Q: Which surface of the target does this antibody Fv cover?

A: A mostly helical face of ModE, a DNA-binding transcriptional regulator from Bacillota, where hydrophobic side chains lie among charged ones. The sequence may be just one domain of the protein.

Q: Here is the target: MTSNKLHPVLTVRFYNSEKCFGPGLARLLLCVNDLKSLRAAAASMEMAYSKAWRIVKQSEAALGFKLLLRTTGGRHGGGAVLTSEAKTLLEKYSAYVLKLEEDGQKLFEEMFNQ

And here is the starting Fv: VH: QVQLQESGPGLVKPSETLSLTCTVSGFIMMDNRLHWVRQAPGKGLEWLGVIFMEIAKRYNTPFTSRLTISVDTSKNQFSLKLSSVTAADTAVYYCARTYRFTLAHWGQGTLVTVSS VL: EIVLTQSPDFQSVTPKEKVTITCRASQSVKIFLHWYQQKPDQSPKLLIKHASTLVSGIPSRFSGSGSGTDFTLTINSLEAEDAATYYCQQNEFSPYTFGQGTKLEIK

Computed backbone of the complex, before any changes:
């Protein structure tokens, strides 16, 4: 009879010489894509706006491309949308994590439960 | 504590779009692989697809042109849309969650009948 | 796509008997074969994962064995409440696939 078993938990972060991208920023960008506002996205994550801005700018500097575009002139004023580079990175990151978690959990089962 | 609940119309006309919603609680949707599975009356189980992190999706091959799975994090919901339905799409539809490598958590299922 | 073929499709059984259900995969799925129980008007319930690992809360009369292409679900000393349809399922390959089901009824 089995009960709770050891299981892996993976956290995927991308670095060059410093942290470029990880799960926290991925979640922030998904919220921006939905809400069209960095301030609203940060608020939804209970994150200070200044911290959200800093994380984005640090990542942009490390990656060498912009993640956000400021929107102006809309019906309710300015906001933010993702750049095409950010959308591509996010799609690739999520697909990478999905595949890695599936393969990693199978590998764990084979190595630790046989 | 973990719950999944399907909802949507029980009757859909042929050629229209079948639309269902799964409301979840007890876990964070973005961190979980979320699935749709269906079962035609008197028939076996058929896996339809999976979504992860709102945007990573994989659909069963016969459904790639008709199926859309999406997430609404503000409502703790993920949804299924199946276009151009026929009587062959009549089934009980289940939402499910991967837990420790397998489909361990299931909704109760909702019957959708495709009929004129 | 991986085809899972169960045997038998249907079996009428007497309580206390041993029941064996087989599942054959069209190619190796290693150990990534799982068994579900589904009672009428209910959602599937996971019984066994990874061929032989009994899920917490499932009675010890259920057991699973096999690897590769040939798998077996065994119910030792069948209880009346075990009347249900049983499915094998693989997740080694996308798409996930299920066997056609084995319906057990009580005599």
């Amino acid at each position: 009879m089995t009960s709770n078993k050891l299981h892996p938990v993976l956290t995927v972060r991308f670095y060059n010489s410093e942290k470029c991208f990880g799960p926290g920023l991925a979640r922030l960008l998904l919220c921006v894509n939905d809400l069209k506002s960095l301030r609203a996205a940060a608020a939804s994550m209970e994150m200070a706006y200044s911290k959200a801005w800093r994380i984005v700018k640090q990542s942009e500097a490390a990656l060498g491309f912009k993640l956000l575009l400021r929107t102006t002139g809309g019906r309710h004023g300015g906001g933010a949308v993702l750049t095409s580079e950010a959308k591509t990175l996010l799609e690739k990151y999520s697909a990478y994590v999905l595949k890695l978690e599936e393969d990693g959990q199978k590998l764990f089962e084979e190595m630790f439960n046989q | 504590q973990v719950q999944l609940q399907e909802s949507g119309p029980g009757l859909v006309k042929p050629s229209e779009t079948l639309s269902l919603t799964c409301t979840v609680s007890g876990f964070i949707m973005m961190d979980n692989r979320l699935h749709w599975v269906r079962q035609a009356p008197g028939k076996g189980l058929e896996w339809l697809g999976v979504i992860f992190m709102e945007i990573a999706k994989r659909y069963n091959t016969p459904f790639t042109s008709r199926l859309t799975i999406s997430v609404d994090t503000s409502k703790n919901q993920f949804s299924l849309k199946l276009s151009s339905v026929t009587a062959a799409d009549t089934a009980v539809y289940y939402c499910a969650r991967t837990y420790r490598f397998t489909l361990a958590h299931w909704g109760q299922g909702t019957l959708v009948t495709v009929s004129s | 796509e991986i085809v899972l073929t169960q045997s038998p499709d249907f079996q009428s059984v007497t309580p206390k008997e041993k029941v064996t259900i087989t599942c054959r995969a069209s190619q190796s799925v290693k150990i990534f074969l799982h068994w579900y129980q589904q009672k009428p008007d209910q959602s599937p319930k996971l019984l066994i994962k990874h061929a032989s690992t009994l899920v917490s809360g499932i009675p010890s009369r259920f057991s699973g064995s096999g690897s590769g292409t040939d798998f077996t679900l065994t119910i030792n000393s069948l209880e009346a409440e075990d009347a249900a349809t049983y499915y094998c399922q693989q997740n080694e390959f996308s798409p996930y696939t299920f066997g056609q089901g084995t319906k057990l009824e009580i005599k």

How should I read the results?

A: Structures and binding changes alike are computed predictions, not experimental observations. H: and L: mark the binder's heavy and light chains, and target residues have no prefix. Numbering is sequential along each chain.

Q: The starting design is our reference, the best so far. What happens with L:Phe32 to Lys, in CDR-L1?

A: The mutant is a poorer predicted binder, so the swap is dropped. The phenylalanine rests against Lys106. A lysine there might be repelled by that like charge, but the mutant cannot be placed reliably on the target, so this is conjecture.

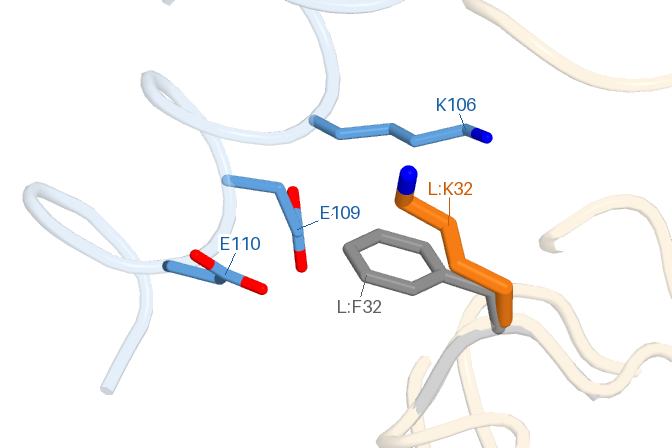
L:Phe32 to Lys, overlaid on the reference pose, with the old side chain gray, the new one orange, and target Lys106, Glu109 and Glu110 blue. These views use one predicted model apiece and draw its polar contacts as dashes; the text counts only contacts that most of the models share.

Q: How about H:Glu54 to Trp in CDR-H2, together with H:Phe101 to Gly in CDR-H3?

A: This is a far better predicted binder and becomes the reference. The glutamate only grazes Leu30, whereas tryptophan lies against Leu30 and Cys31, plausibly burying a hydrophobic patch. Glycine gives up most of the phenylalanine's contact with Gln105. Elsewhere, L:Ile31 reaches Gln114, and H:Arg33 loses its hydrogen bond to Gln105. Neither swap can be credited alone.

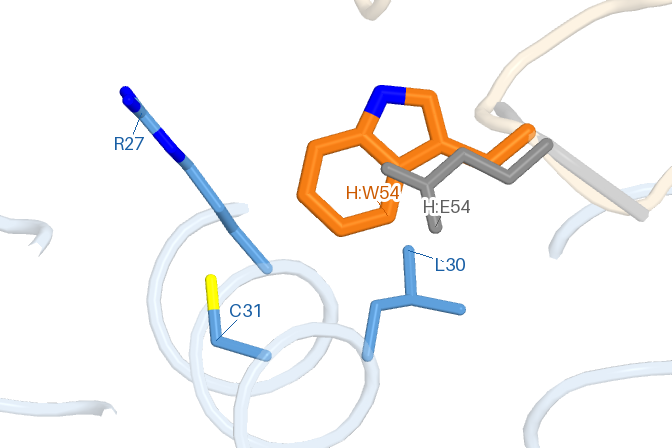
H:Glu54 to Trp, beside target Arg27, Leu30 and Cys31.

Q: And H:Arg58 to Tyr, also in CDR-H2?

A: By the score it is inferior, and arginine stays. Its salt bridge with Glu102 disappears, and tyrosine finds no lasting contact. H:Arg33 and L:Tyr96 form polar contacts with Glu102, apparently without making up the loss, while H:Met53 leaves Val97 and L:Ile31 leaves Gln114.

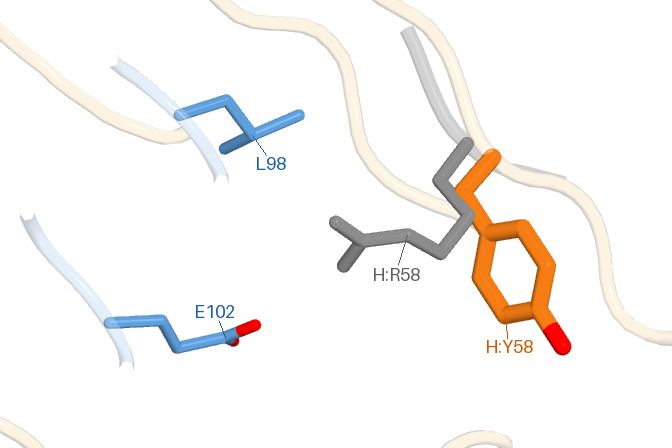
H:Arg58 to Tyr, with target Leu98 and Glu102.

Q: What does L:Asn91 to Gln do in CDR-L3?

A: Predicted binding is about the same, and the reference stands. Asparagine has a backbone hydrogen bond with Lys106, which glutamine merely brushes. That bond may contribute little.

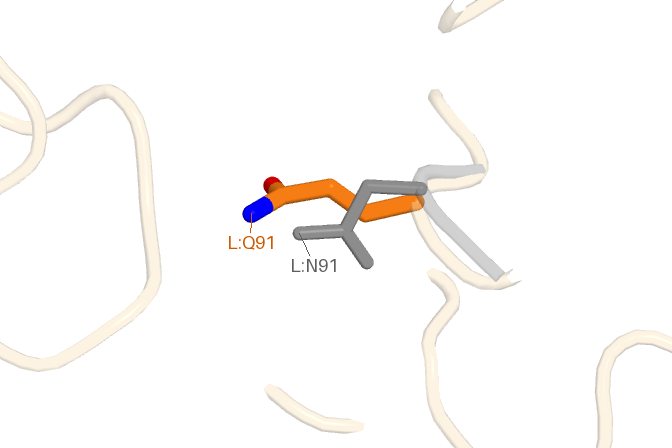
A close view of L:Asn91 to Gln.

Q: What about H:Ile55 to Lys in CDR-H2, with L:Leu54 to Trp in CDR-L2?

A: The pair gives a far poorer predicted binder and is set aside. Isoleucine nestles among Leu30, Leu90, Glu91 and Ser94, while lysine keeps only Glu91, with a salt bridge. Its neighbor H:Trp54 shifts from Cys31 toward Lys87 and Leu90. Neither light-chain residue holds a target contact, so lost packing in the heavy chain is the likelier cause, though it is not isolated.

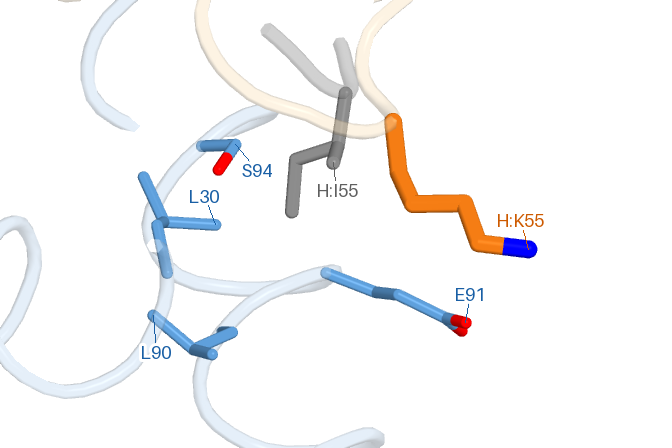
H:Ile55 to Lys, among target Leu30, Leu90, Glu91 and Ser94.

Q: Suppose H:Arg58 to Tyr comes with L:Ile31 to Thr, in CDR-L1?

A: That mutant is far inferior by the score, and neither swap is kept. It replaces the residues that bridge to Glu102 and touch Gln114, and its pose is too uncertain to give new contacts. Since the tyrosine alone costs less, threonine seems to add harm.

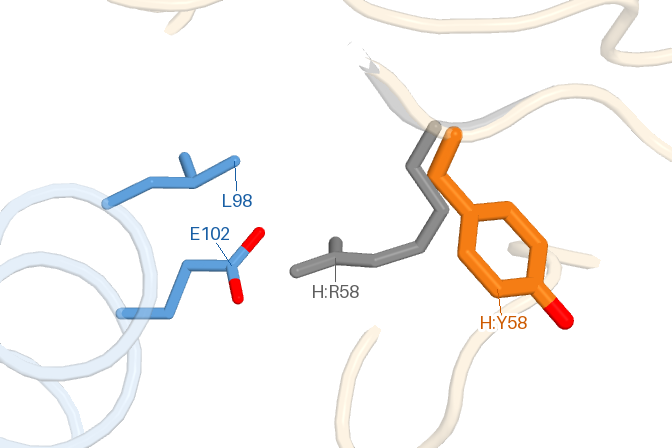
H:Arg58 to Tyr, overlaid on the reference pose near target Leu98 and Glu102.

Q: How do H:Phe52 to Gly and H:Ile55 to Val fare, both in CDR-H2?

A: They make a poorer predicted binder, leaving the reference unchanged. Phenylalanine covers Val97 and Leu98, but glycine hardly reaches Leu98. Valine loses Leu30 and only skims Leu90, Glu91 and Ser94. Both swaps remove nonpolar bulk, and new salt bridges from H:Asp31 to Arg27 and H:Arg33 to Glu101 do not appear to compensate.

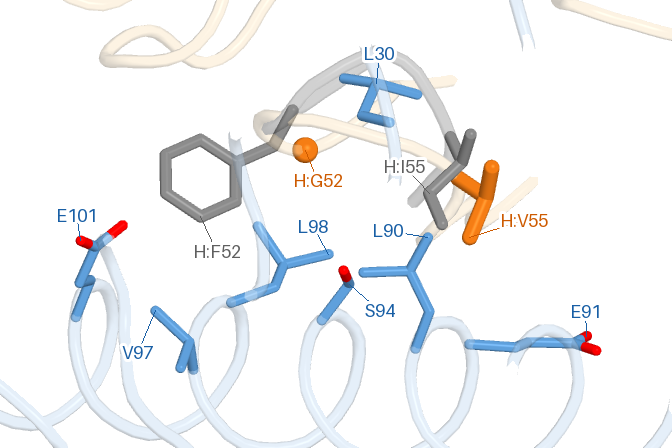
H:Phe52 to Gly and H:Ile55 to Val, with target residues including Leu30, Leu90, Val97 and Leu98.

Q: And H:Met30 to Phe, in CDR-H1?

A: Superior by the score, this mutant takes over as the reference. Methionine touches only Arg27, while the ring spans Ala26, Arg27 and Leu30. Its broad, rigid face probably covers this helix more fully. H:Phe52 also gains contact with Glu101.

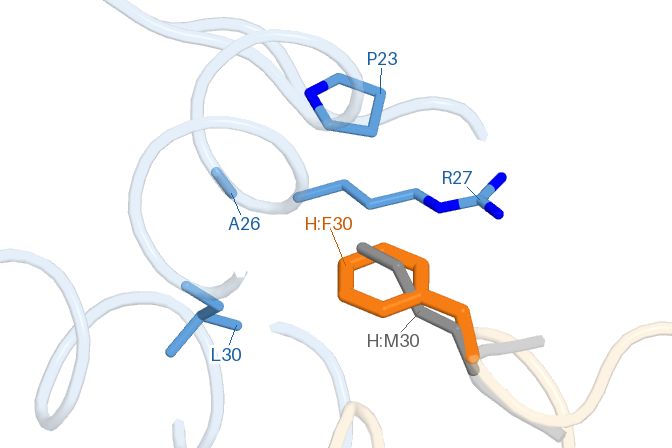
H:Met30 to Phe, near target Pro23, Ala26, Arg27 and Leu30.

Q: What comes of H:Arg33 to Tyr in CDR-H1, plus L:Asn91 to Asp?

A: A much poorer predicted binder, so both swaps are dropped. Arginine lies along Leu98 and Glu102, and tyrosine trades Glu102 for Glu101. Aspartate preserves the backbone hydrogen bond with Lys106. These modest contact changes do not explain so large a loss.

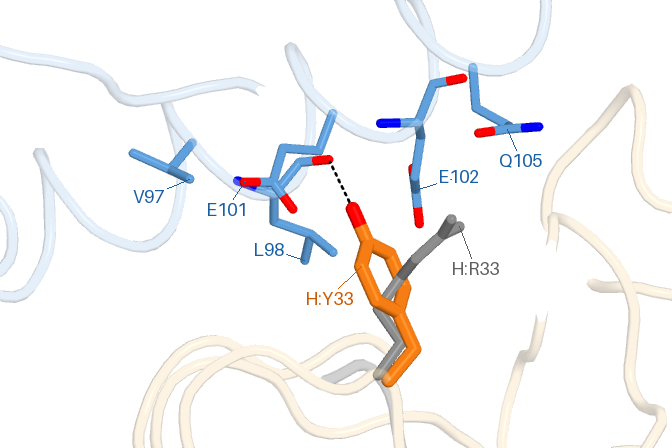
H:Arg33 to Tyr, with target residues including Leu98, Glu101 and Glu102.

Q: Take H:Met53 to Trp in CDR-H2, with H:Arg100 to His in CDR-H3. What then?

A: The score rates it inferior, and the reference holds. Tryptophan keeps methionine's contacts with Tyr93, Ser94 and Val97 and adds Pro23. Histidine still meets His7 but lacks arginine's hydrogen bond to the Ser3 backbone, and H:Phe52 loses Glu101. Either the missing bond or crowding by the larger ring could be responsible.

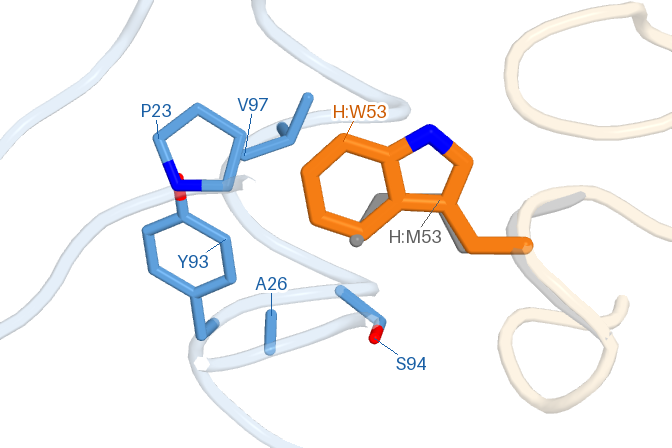
H:Met53 to Trp, with target residues including Pro23, Tyr93, Ser94 and Val97.

Q: What about H:Ile55 to Arg?

A: It is a poorer predicted binder, so isoleucine remains. Arginine retains Leu30 and forms a salt bridge with Glu91, but lets go of Leu90 and Ser94. As with lysine, a charge pair seems a weak substitute for snug hydrophobic packing.

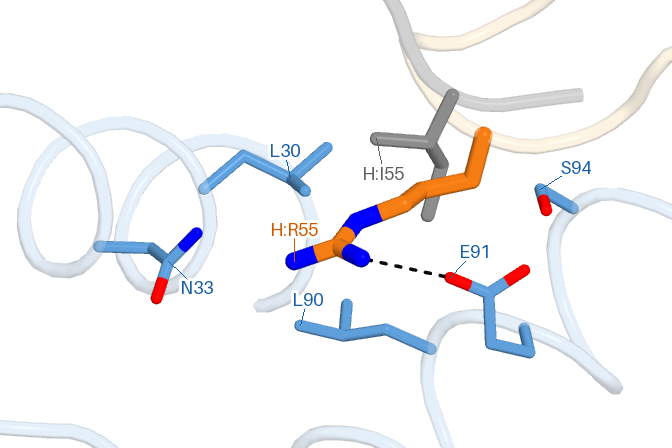
H:Ile55 to Arg, with target residues including Leu30, Leu90, Glu91 and Ser94.

Q: And H:Ile28 to Asp, in CDR-H1?

A: The result is a better predicted binder, carried forward as the reference. Isoleucine scarcely meets Arg27, whereas aspartate forms a salt bridge with it. Here the charge replaces very little packing, and it appears to outweigh H:Phe30 losing Leu30 and H:Ile55 losing Glu91.

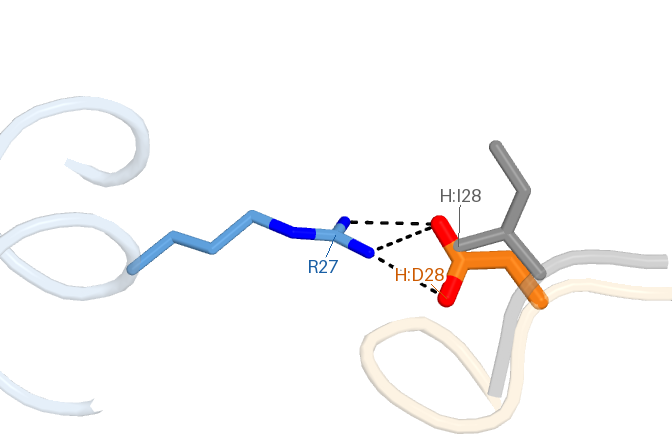
H:Ile28 to Asp, beside target Arg27.

Q: How does H:Phe52 to His do alongside H:Trp54 to Asp?

A: By the score it is far inferior, and it is not kept. Histidine holds Val97 and Leu98 and hydrogen bonds to Glu101, which phenylalanine simply touches. Aspartate keeps Leu30 but loses tryptophan's reach to Arg27 and Cys31. Uncovering that patch is a plausible cause, despite added packing by H:Phe30 and H:Ile55, but histidine may share the blame.

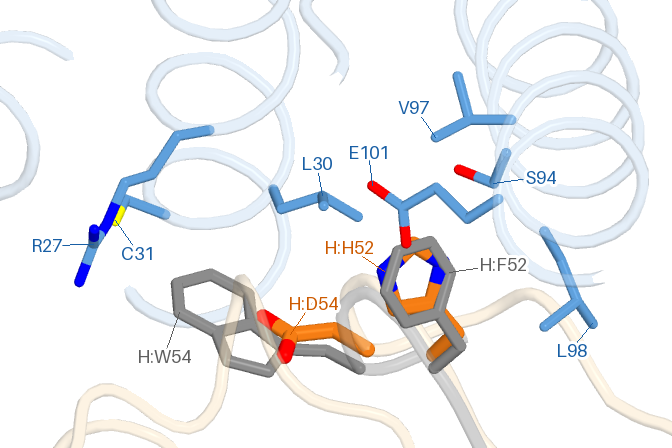
H:Phe52 to His and H:Trp54 to Asp, with target residues including Arg27, Leu30, Cys31, Val97, Leu98 and Glu101.

Q: What does L:Asn91 to Asp do alone?

A: It is about level by the score, so asparagine stays. Both residues make the backbone hydrogen bond with Lys106. This points to the tyrosine replacing H:Arg33 as the problem in the earlier pair, although the reference now differs.

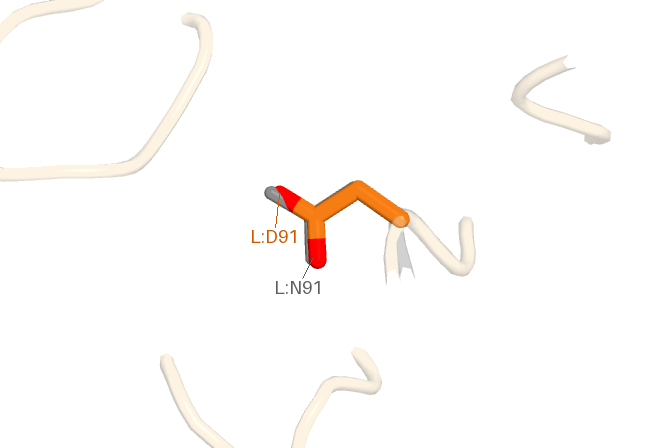
A close view of L:Asn91 to Asp.

Q: And H:Gly101 to Lys?

A: That is a far poorer predicted binder, and glycine is retained. Where glycine just grazes Gln105, lysine presses against it and forms a salt bridge with Glu109. H:Arg33 and L:Ile31 gain contacts too, so the contacts do not explain the loss. The loop may need glycine's small size or flexibility.

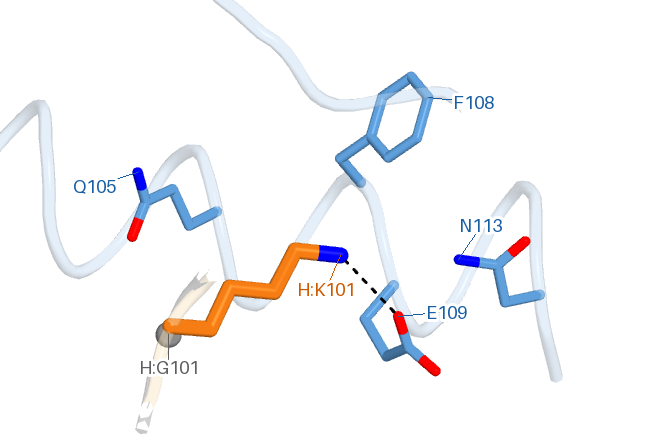
H:Gly101 to Lys, near target Gln105, Phe108, Glu109 and Asn113.

Q: What happens with H:Arg33 to Gln?

A: Predicted binding is essentially unchanged, and the reference stays. Glutamine keeps Leu98 but not Glu102, and H:Ala56 slips off Leu98. Positive charge seems dispensable here, with a flexible side chain perhaps fitting more easily than a ring.

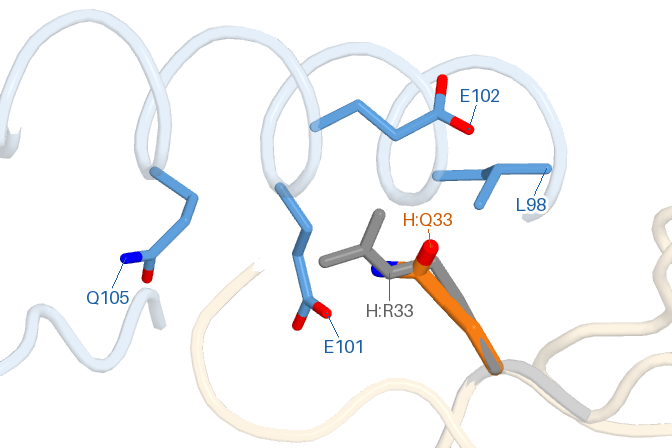
H:Arg33 to Gln, with target Leu98, Glu101, Glu102 and Gln105.

Q: Which design ranks highest overall?

A: The one combining H:Ile28 to Asp, H:Met30 to Phe, H:Glu54 to Trp and H:Phe101 to Gly. It is a far better predicted binder than the start, with a confidently modelled interface.

Its sequence is: VH: QVQLQESGPGLVKPSETLSLTCTVSGFDMFDNRLHWVRQAPGKGLEWLGVIFMWIAKRYNTPFTSRLTISVDTSKNQFSLKLSSVTAADTAVYYCARTYRGTLAHWGQGTLVTVSS VL: EIVLTQSPDFQSVTPKEKVTITCRASQSVKIFLHWYQQKPDQSPKLLIKHASTLVSGIPSRFSGSGSGTDFTLTINSLEAEDAATYYCQQNEFSPYTFGQGTKLEIK

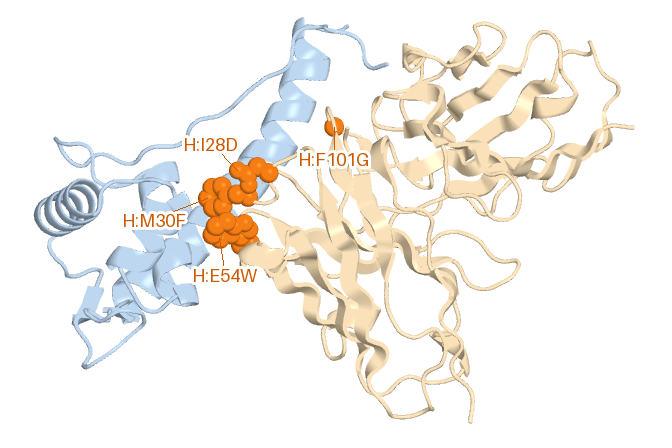
The whole final complex, with the target pale blue, the binder pale orange, and side chains that differ from the start as orange spheres.

Q: So what does this target want from a binder?

A: The predictions favor hydrophobic cover over Leu30, Cys31, Leu90, Val97 and Leu98, supplied by H:Phe52, H:Trp54 and H:Ile55, with an aromatic H:Phe30 against Arg27. Around that core they favor an acidic H:Asp28 facing Arg27, a basic H:Arg58 facing Glu102, the ring of L:Phe32 on Lys106, and a small H:Gly101. Support for H:Phe52 and H:Trp54 comes only from paired swaps, as it does for keeping H:Met53, H:Arg100 and L:Ile31.

H:Arg33 tolerates glutamine but probably not tyrosine, and L:Asn91 accepts glutamine or aspartate. The predictions argue against shrinking the hydrophobic core, trading its packing for a salt bridge, or putting lysine in place of L:Phe32 or H:Gly101.